# A minibinder against an archaeal DUF2325 protein

The target was an archaeal protein containing a DUF2325 domain. Its site centered on a helix near the C-terminus, flanked by a strand, several loops and the end of another helix. The binder was a helical miniprotein of 92 residues.

Target sequence: MKKAKFLKLRKKPKIAFIGGLDRLEQHYKEVSKSLGCELYYHNGKGKEDRIRKIVRKCDLVFCPVNINSHNACMTAKKICKKYNKPCIFLKSSSVSSFRRVLIHSILVRPTLP

Starting binder: NDEDDDDAEEFLRANYPGESPEMRELIRDILSKLLSFDDDSPKFFELLYLARRVIQKLYKSKDPPEVRELIRSFRTIPEEEAIKILRRILEE

Predicted structure:
């Protein structure tokens, strides 16, 4: 089966979402998919190695900065700095806030694949 | 509302310091039209992809007067007309 060369050259952007609300994970994924992105979610708890692996393979990282996700945001910030990954701190875990900022990021960030 | 604006402003400041007011207004107008779409509309993706490419082109060159005039009309025109305008800019 011949595959389209165009798809290999312009891969779907990979988005990390670290420290959100587990009950909204599917909604974050649906928003990302509807915008042509693939989302990797992590609630920000537990081993840093898993967060690191996700961040390394992604093109853009989102982290909500509410009280319940403070440690996750600090971990994500450290990892993003180490691997030179753009990291956006959302003031809200809401799906609509994420969607608005993701659309804006897609419009203005020329290095997304 | 204010928190959404703060997030967008923080992102722009971190990634595109010194962006011109005209470019910021264009991006805001495009974003407003995109936010009015149903997510599963083929026109949404067409507008999004075209707008991204226009923005990249505008960052590479000086802002031509013809684009500024088109930007001024963006708030009042239908989405299909906006798409036609963006295609025209890219074909130039």
């Amino acid at each position: 089966m011949k595959k389209a060369k165009f798809l290999k050259l312009r891969k779907k952007p990979k988005i990390a979402f670290i420290g959100g609300l587990d009950r909204l994970e599917q909604h974050y994924k649906e928003v990302s998919k509807s915008l042509g992105c693939e989302l990797y979610y992590h609630n920000g708890k537990g081993k840093e190695d898993r967060i690191r692996k996700i961040v390394r393979k992604c093109d853009l990282v989102f982290c909500p900065v509410n009280i319940n996700s403070h440690n996750a945001c600090m971990t994500a910030k450290k990892i993003c700095k180490k691997y030179n990954k753009p990291c956006i701190f959302l003031k809200s875990s809401s799906v609509s806030s994420f969607r608005r900022v993701l659309i804006h990021s897609i419009l203005v960030r020329p290095t997304l694949p | 509302n204010d928190e959404d604006d703060d997030d967008a402003e923080e992102f722009l400041r971190a990634n595109y310091p010194g962006e011109s007011p005209e470019m910021r207004e264009l991006i805001r107008d495009i974003l407003s039209k995109l936010l009015s779409f149903d997510d599963d509309s083929p026109k949404f993706f067409e507008l999004l992809y075209l707008a991204r490419r226009v923005i990249q082109k505008l960052y590479k060159s000086k802002d031509p007067p013809e684009v500024r005039e088109l930007i001024r009309s963006f708030r009042t025109i239908p989405e299909e007309e906006a798409i036609k305008i963006l295609r025209r800019i890219l074909e130039e």

The central target helix presented the hydrophobic Ile103, Ile106, Leu107 and Val108 beside the polar Arg99, Arg100 and His104. All structures and binding effects here were predicted rather than measured, and may be mistaken. Each mutant was compared with the parent, meaning the best design up to that point.

## The hydrophobic face of the target helix

The first mutant combined Y16Q and L34V. Binder Tyr16 had rested against target Val108 and hydrogen-bonded to its backbone, while Leu34 had covered target Ile103 and Leu107. Predicted affinity was roughly retained, and the parent stayed. The binder shifted, with Gln16 only grazing Val108 and Val34 only grazing Ile103. Binder Leu31 now reached Leu107, which may have offset the losses.

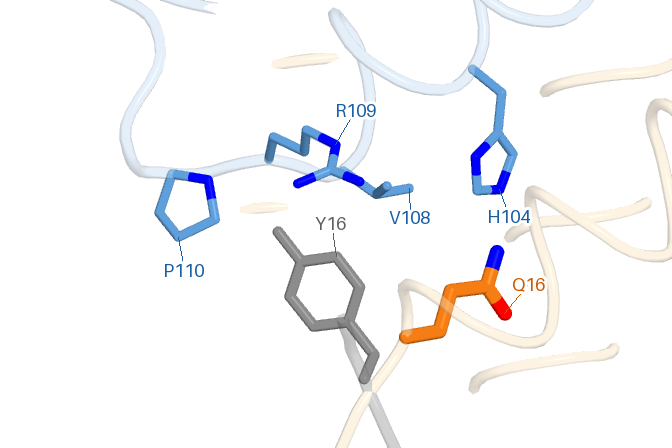
Y16Q near target His104, Val108, Arg109 and Pro110, with the old side chain gray, the new one orange and target residues blue. Only one of the repeated predictions is pictured each time, with dashes for its possible hydrogen bonds; the text follows the consensus of the predictions, so the two can differ.

I30Q replaced a helix 2 isoleucine that lay against target Leu107. Per the model, binding moved sharply downward, and no reliable arrangement of the complex emerged. A polar amide was probably a poor partner for a leucine, since burying it costs hydration and returns no hydrogen bond.

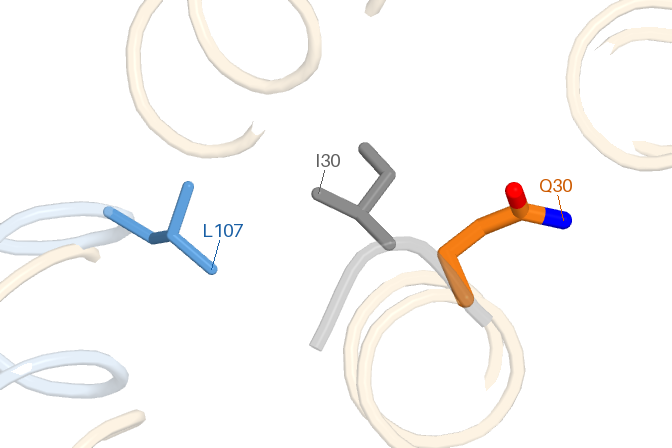
I30Q beside target Leu107, with the mutant laid onto the parent's pose.

E3Y, F11Q, L31Q and L48D came together. Binder Glu3 had brushed target Lys91; Phe11 had contacted Ile88, Ser105, Val108 and Arg109; Leu31 had met Arg100, Ile103 and His104; and Leu48 had covered Ile106 and Leu107. In simulations, this mutant was predicted to bind far less favorably than the parent and could not be placed with confidence. Losing so much nonpolar surface was a plausible cause, though no single mutation could be blamed.

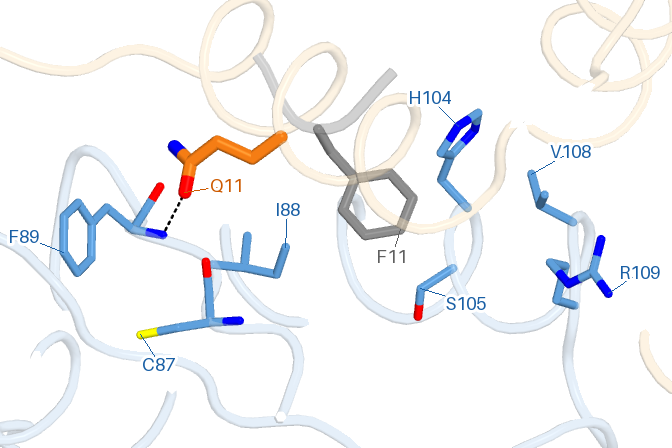
F11Q among target Ile88, Phe89, Ser105, Val108 and Arg109.

Another mutant carried L34V, L35N, L48Y and R52Q. Besides the contacts of Leu34 and Leu48, binder Leu35 had leaned on target Arg100, and Arg52 had hydrogen-bonded to the backbone of target Ile106, Arg109, Pro110 and Leu112. Against the parent, predicted binding was much weaker, and the binding mode was uncertain. Glutamine could hardly reproduce arginine's reach and array of donors, and tyrosine may have crowded position 48. L34V, tolerated earlier, was a less likely cause.

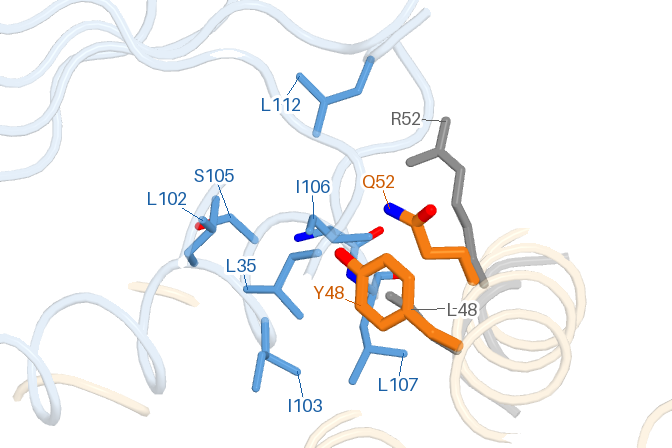
R52Q and L48Y near target Leu35, Ile106, Leu107 and Leu112, with the mutant laid onto the parent's pose.

L34V was also combined with L12K, L35E and D39A. Binder Leu12 had touched target His104, Leu35 had touched Arg100, and Asp39 had formed a salt bridge with Arg99. With these in place, the binder was predicted to roughly match the parent, which was kept. Lys12 and Glu35 found no lasting partners, Val34 and Ala39 made only glancing contacts, and the bridge from binder Asp5 to target Arg100 disappeared as the binder shifted. These contacts seemed replaceable, perhaps because binder Leu31 gained target Leu107 and binder Tyr49 bonded to the backbone of target Leu35.

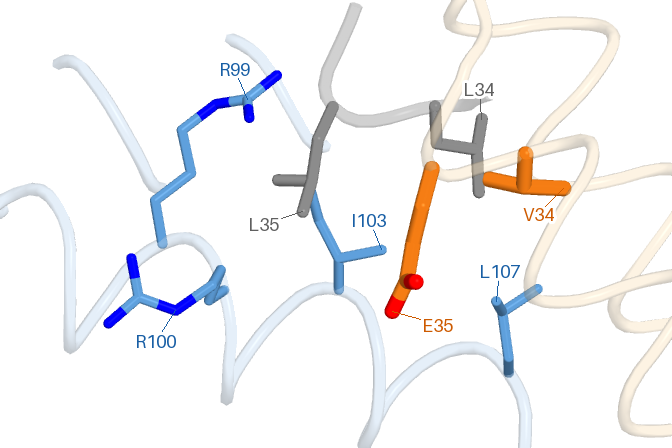
L34V and L35E near target Arg99, Arg100, Ile103 and Leu107.

F37M, F44Y, L48Y and I55Y were made at once. Binder Phe37 had skimmed target Arg99, Phe44 had contacted target Leu35 and Ile103, Leu48 had met Ile106 and Leu107, and Ile55 had met Leu107. The computed verdict was much worse binding, with no dependable docked structure. The tyrosines may have brought too much bulk and polarity to this nonpolar surface, but their effects were not separated.

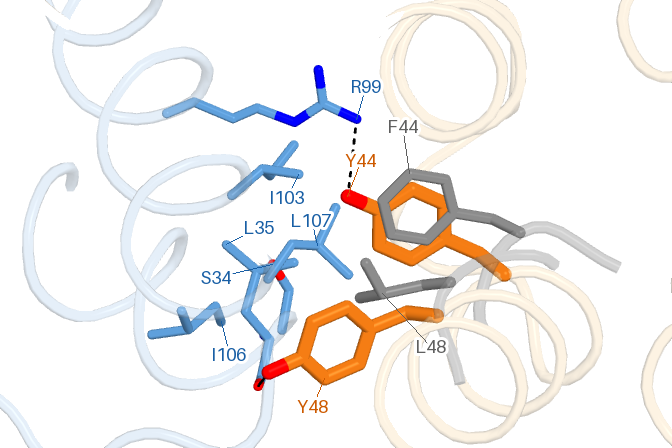
L48Y and F44Y facing target Leu35, Ile103, Ile106 and Leu107.

## Around target Arg100, His104 and the adjoining strand

L31K altered the binder leucine that lay across target Arg100, Ile103 and His104. Predicted affinity improved, and this mutant became the parent. Lys31 kept contact with Ile103 and added a hydrogen bond to His104. Lysine likely suited this boundary because its hydrocarbon stem could lie on nonpolar surface while its amine reached a polar partner. Binder Tyr49 and Arg52 also settled against target Ile106, although Leu34 left Leu107.

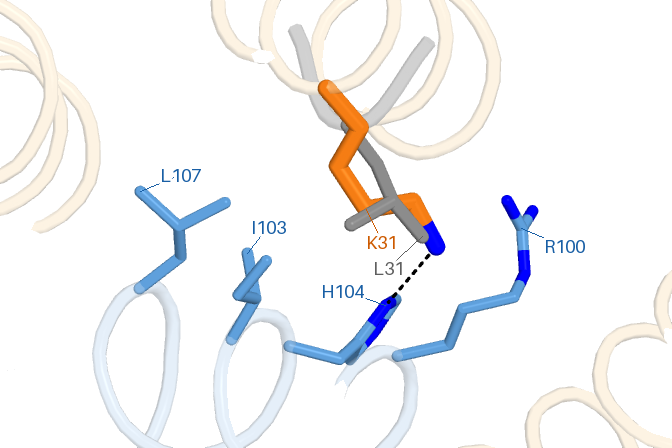
L31K among target Arg100, Ile103, His104 and Leu107.

A8V was paired with L35E. Binder Ala8 had sat against target Arg100, and binder Leu35 by now only brushed Arg99. Modelled binding moved upward, and both mutations were carried forward. Val8 stayed on Arg100, Glu35 held no persistent contact, and binder Phe11 gained target Val101. Valine may have filled the space better, or glutamate may have complemented the nearby arginines from a distance; the pair left this open.

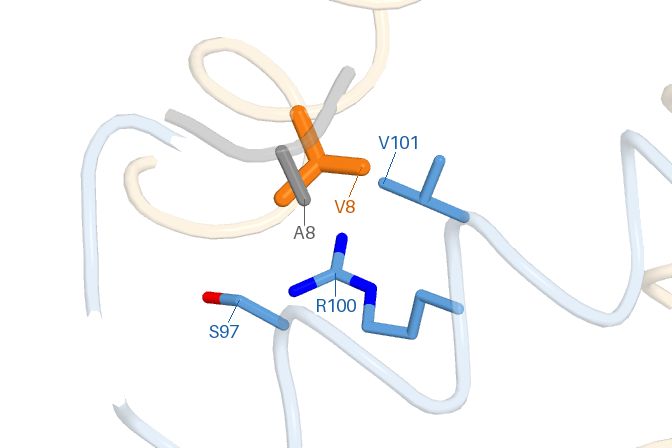
A8V beside target Ser97, Arg100 and Val101.

E19D and I27V each shortened a side chain by one carbon. Binder Glu19 had hydrogen-bonded to target His104, and Ile27 had touched His104 and Val108. The mutant was computed to bind far less favorably than the parent. Asp19 lost its partner, Val27 kept only Val108, and helix 1 contacts rearranged as the binder moved. Reach toward His104 may have mattered at either position.

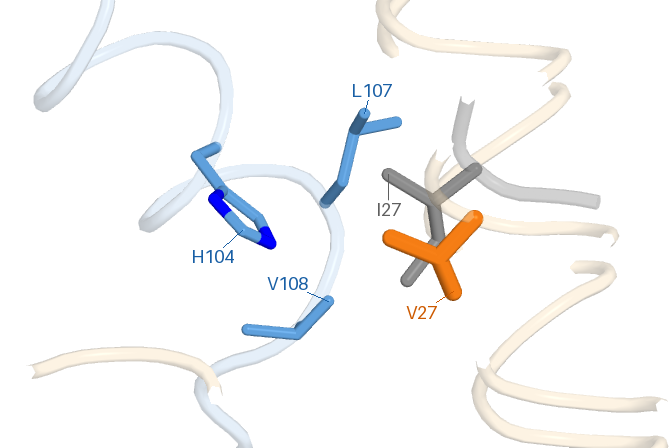
I27V near target His104, Leu107 and Val108.

F11Q was then made alone. In this parent, binder Phe11 lay over the target stretch from Ile88 to Lys91 and against Val101. Predicted binding was weaker than the parent's. In a shifted complex, Gln11 still touched Ile88 and Phe89 and bonded to the Phe89 backbone, but no longer covered Leu90, Lys91 or Val101. The hydrogen bond apparently did not repay the loss of a broad aromatic surface.

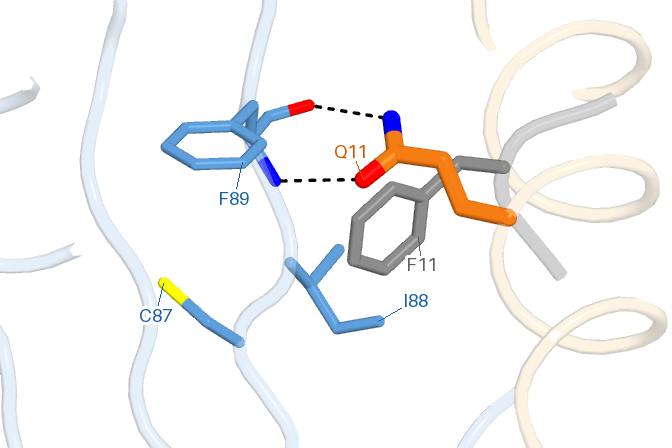
F11Q beside target Cys87, Ile88 and Phe89, with the parent laid onto the new pose.

## Along binder helices 2 and 3

I30F and F44Y changed residues that had contacted target Leu107 and target Leu35, respectively. With both in place, the binder was predicted to fall far short of the parent. Tyr44 kept its contact and added a hydrogen bond to target Arg99, whereas Phe30 scarcely reached Leu107. Together with I30Q, this suggested that position 30 needed aliphatic shape as well as hydrophobicity, although a cost from Tyr44 could not be excluded.

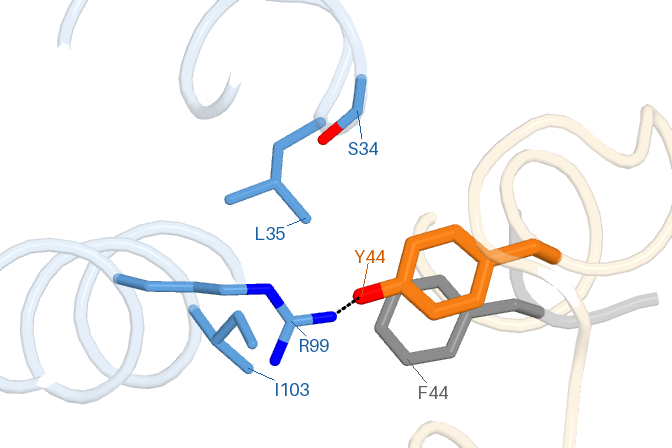
F44Y near target Ser34, Leu35, Arg99 and Ile103.

S36K changed a binder serine that had no regular partner on the target. The computed verdict was essentially steady binding, and the parent stayed. Lys36 also made no lasting contact, which probably explained the indifference.

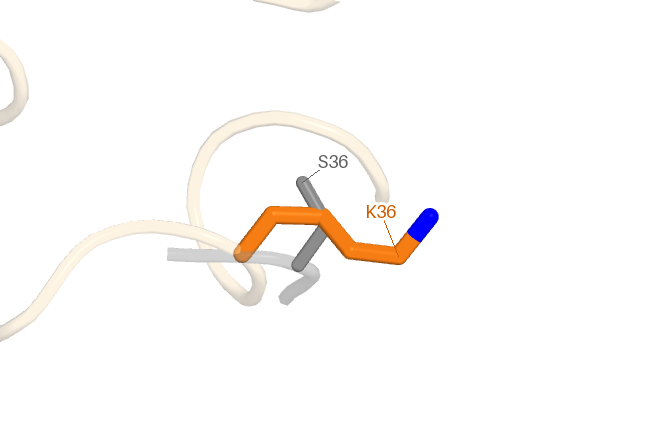
S36K, with no target residue close enough to be drawn.

I27R and I55K introduced positive charges where binder Ile27 had met target His104 and Val108, and Ile55 had met Leu107. Predicted affinity was greatly diminished, and the model found no trustworthy placement. Burying charges against nonpolar side chains, on an already basic target, was probably costly.

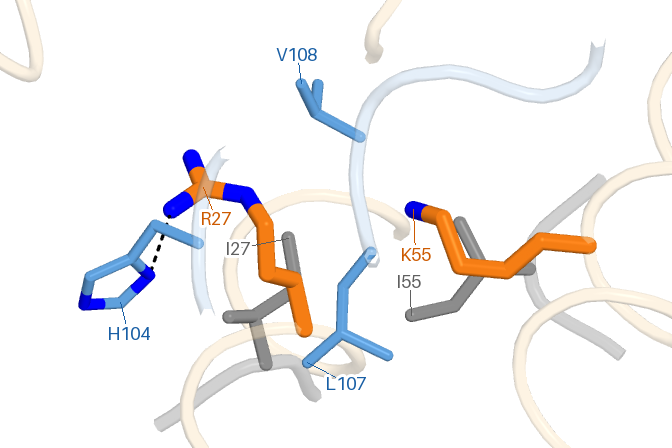
I27R and I55K facing target His104, Leu107 and Val108.

I55K also appeared with D5N, L12M and Y49W. Binder Asp5 had bridged to target Arg100, Leu12 had touched Val101 and His104, and Tyr49 had rested on Ile106 while bonding to the backbone of target Leu35. Per the model, binding dropped steeply. The binder shifted and Asn5 disengaged. Met12 lay on His104 and Val108, Trp49 added target Pro13, and Lys55 moved from Leu107 to Val108. Lysine at 55 was again suspect, though not isolated.

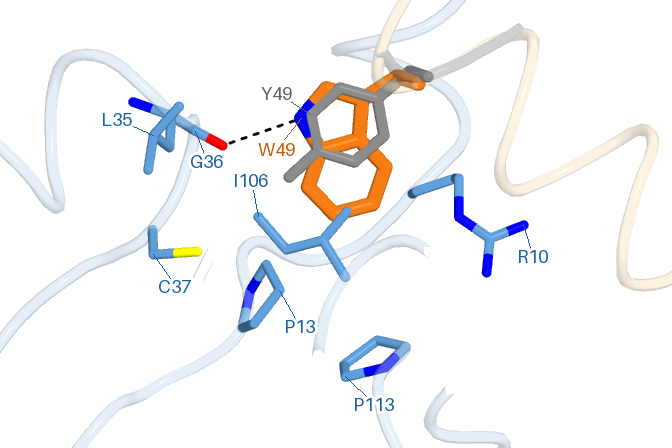
Y49W among target Arg10, Pro13, Leu35 and Ile106.

I27L, F45L, Q56R and Y59M formed one mutant. Binder Ile27 had contacted target His104 and Val108, Phe45 had touched Gly36, and Tyr59 had grazed Val108. Gln56 had lain on target Pro110 and bonded to the backbone of Leu107 and Val108. The mutant was predicted to bind more favorably than the parent, and it took the parent's place. Leu27 spanned Leu107 and Val108, Leu45 met target Leu35, and both Met59 and Ile55 closed on Val108. Arg56 kept Pro110 without the hydrogen bonds. Better aliphatic packing plausibly explained the gain, which belonged to the set as a whole.

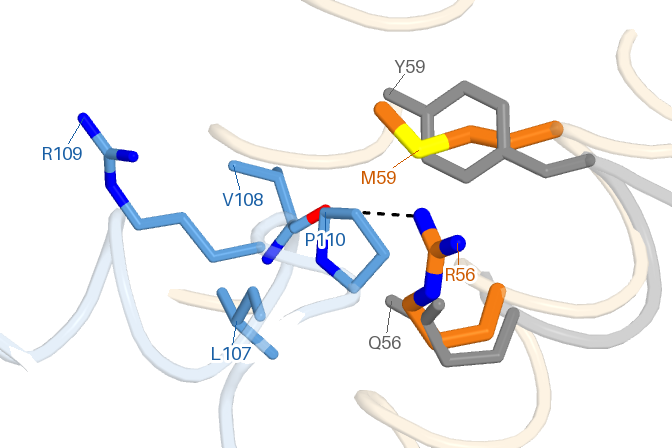
Q56R and Y59M near target Leu107, Val108, Arg109 and Pro110.

## The serine patch and the surface around target Ile106

E3A was combined with L27Q. Binder Glu3 had by now hydrogen-bonded to target Ser92, Ser94 and Ser97, and Leu27 had covered Leu107 and Val108. Compared with the parent, predicted binding was much weaker. Ala3 was detached, Gln27 retained only Val108, and binder Glu19 lost its bond to target His104. Either the missing carboxylate or an amide in the hydrophobic patch could have been responsible.

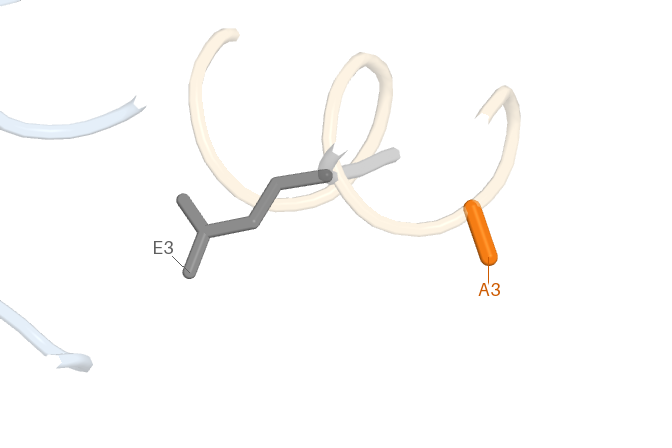
E3A, with the parent laid onto the new pose and no target residue close enough to be drawn.

E3D shortened the same serine-bound glutamate on its own. With it in place, the binder was expected to about match the parent, which was retained. Asp3 made no persistent contact, so the serine bonds seemed dispensable. This pointed to L27Q as the likelier cause of the preceding loss, although aspartate, unlike alanine, preserved the charge.

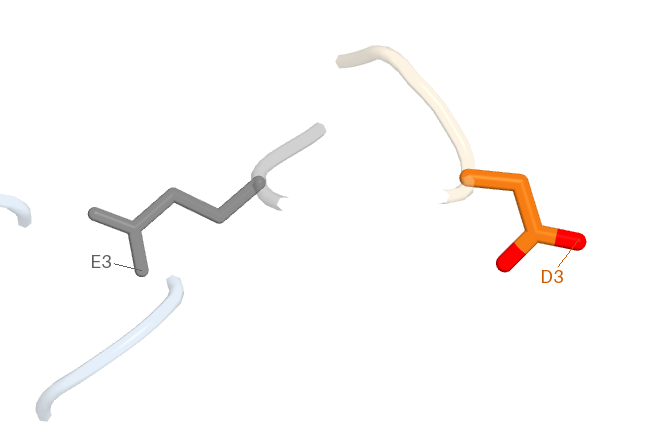
E3D, with the parent laid onto the new pose and no target residue near enough to show.

L48A trimmed a binder leucine nestled among target Leu35, Ile106 and Leu107. The predicted verdict was much worse binding. Ala48 made only faint contact with Leu107, and a new contact between binder Lys31 and target Ile103 did not compensate. The small side chain probably left a cavity. The earlier aspartate and tyrosine mutants, though confounded, also fitted a need for a leucine-sized nonpolar group.

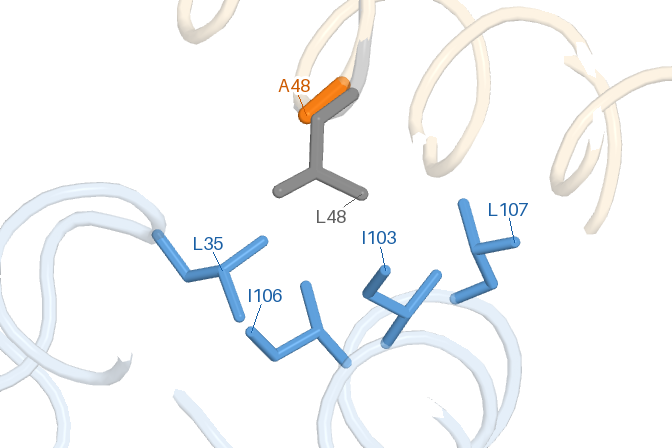
L48A facing target Leu35, Ile103, Ile106 and Leu107.

## The interface as a whole

The best design carried A8V, I27L, L31K, L35E, F45L, Q56R and Y59M. It was predicted to bind far better than the starting binder, with a confidently modelled interface.

Final binder: NDEDDDDVEEFLRANYPGESPEMRELLRDIKSKLESFDDDSPKFLELLYLARRVIRKLMKSKDPPEVRELIRSFRTIPEEEAIKILRRILEE

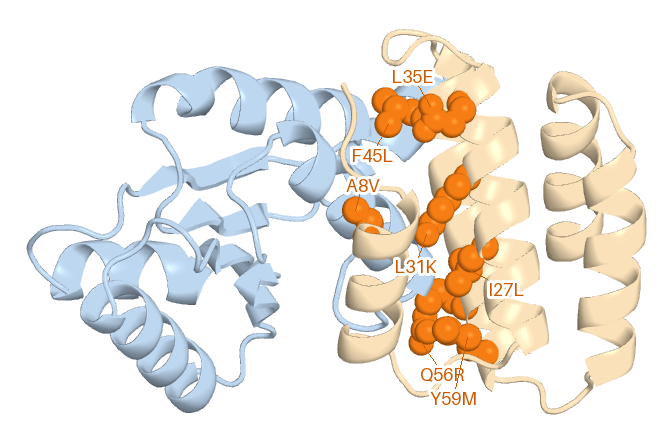
The final complex, with the target pale blue, the binder pale orange and side chains differing from the start as orange spheres.

The predictions favored well-fitted aliphatic side chains over target Leu35, Ile106, Leu107 and Val108. Binder Leu48 and Ile30 had the clearest support, with Leu27, Leu45, Ile55 and Met59 completing the surface in combination. Phenylalanine was preferred to glutamine at binder position 11, over the target strand, and lysine to leucine at 31, within reach of target His104. Binder Glu19 at His104 and Arg52 along the target backbone appeared worth keeping, though neither was changed alone.

The computed interface was more forgiving at binder positions 34 to 36, and it tolerated the loss of Glu3's serine bonds and, in one mutant, of the outlying salt bridges. The predictions argued against polar or charged groups in the hydrophobic patch, against shrinking Leu48 and, less certainly, against aromatic rings at binder positions 30, 48 and 55.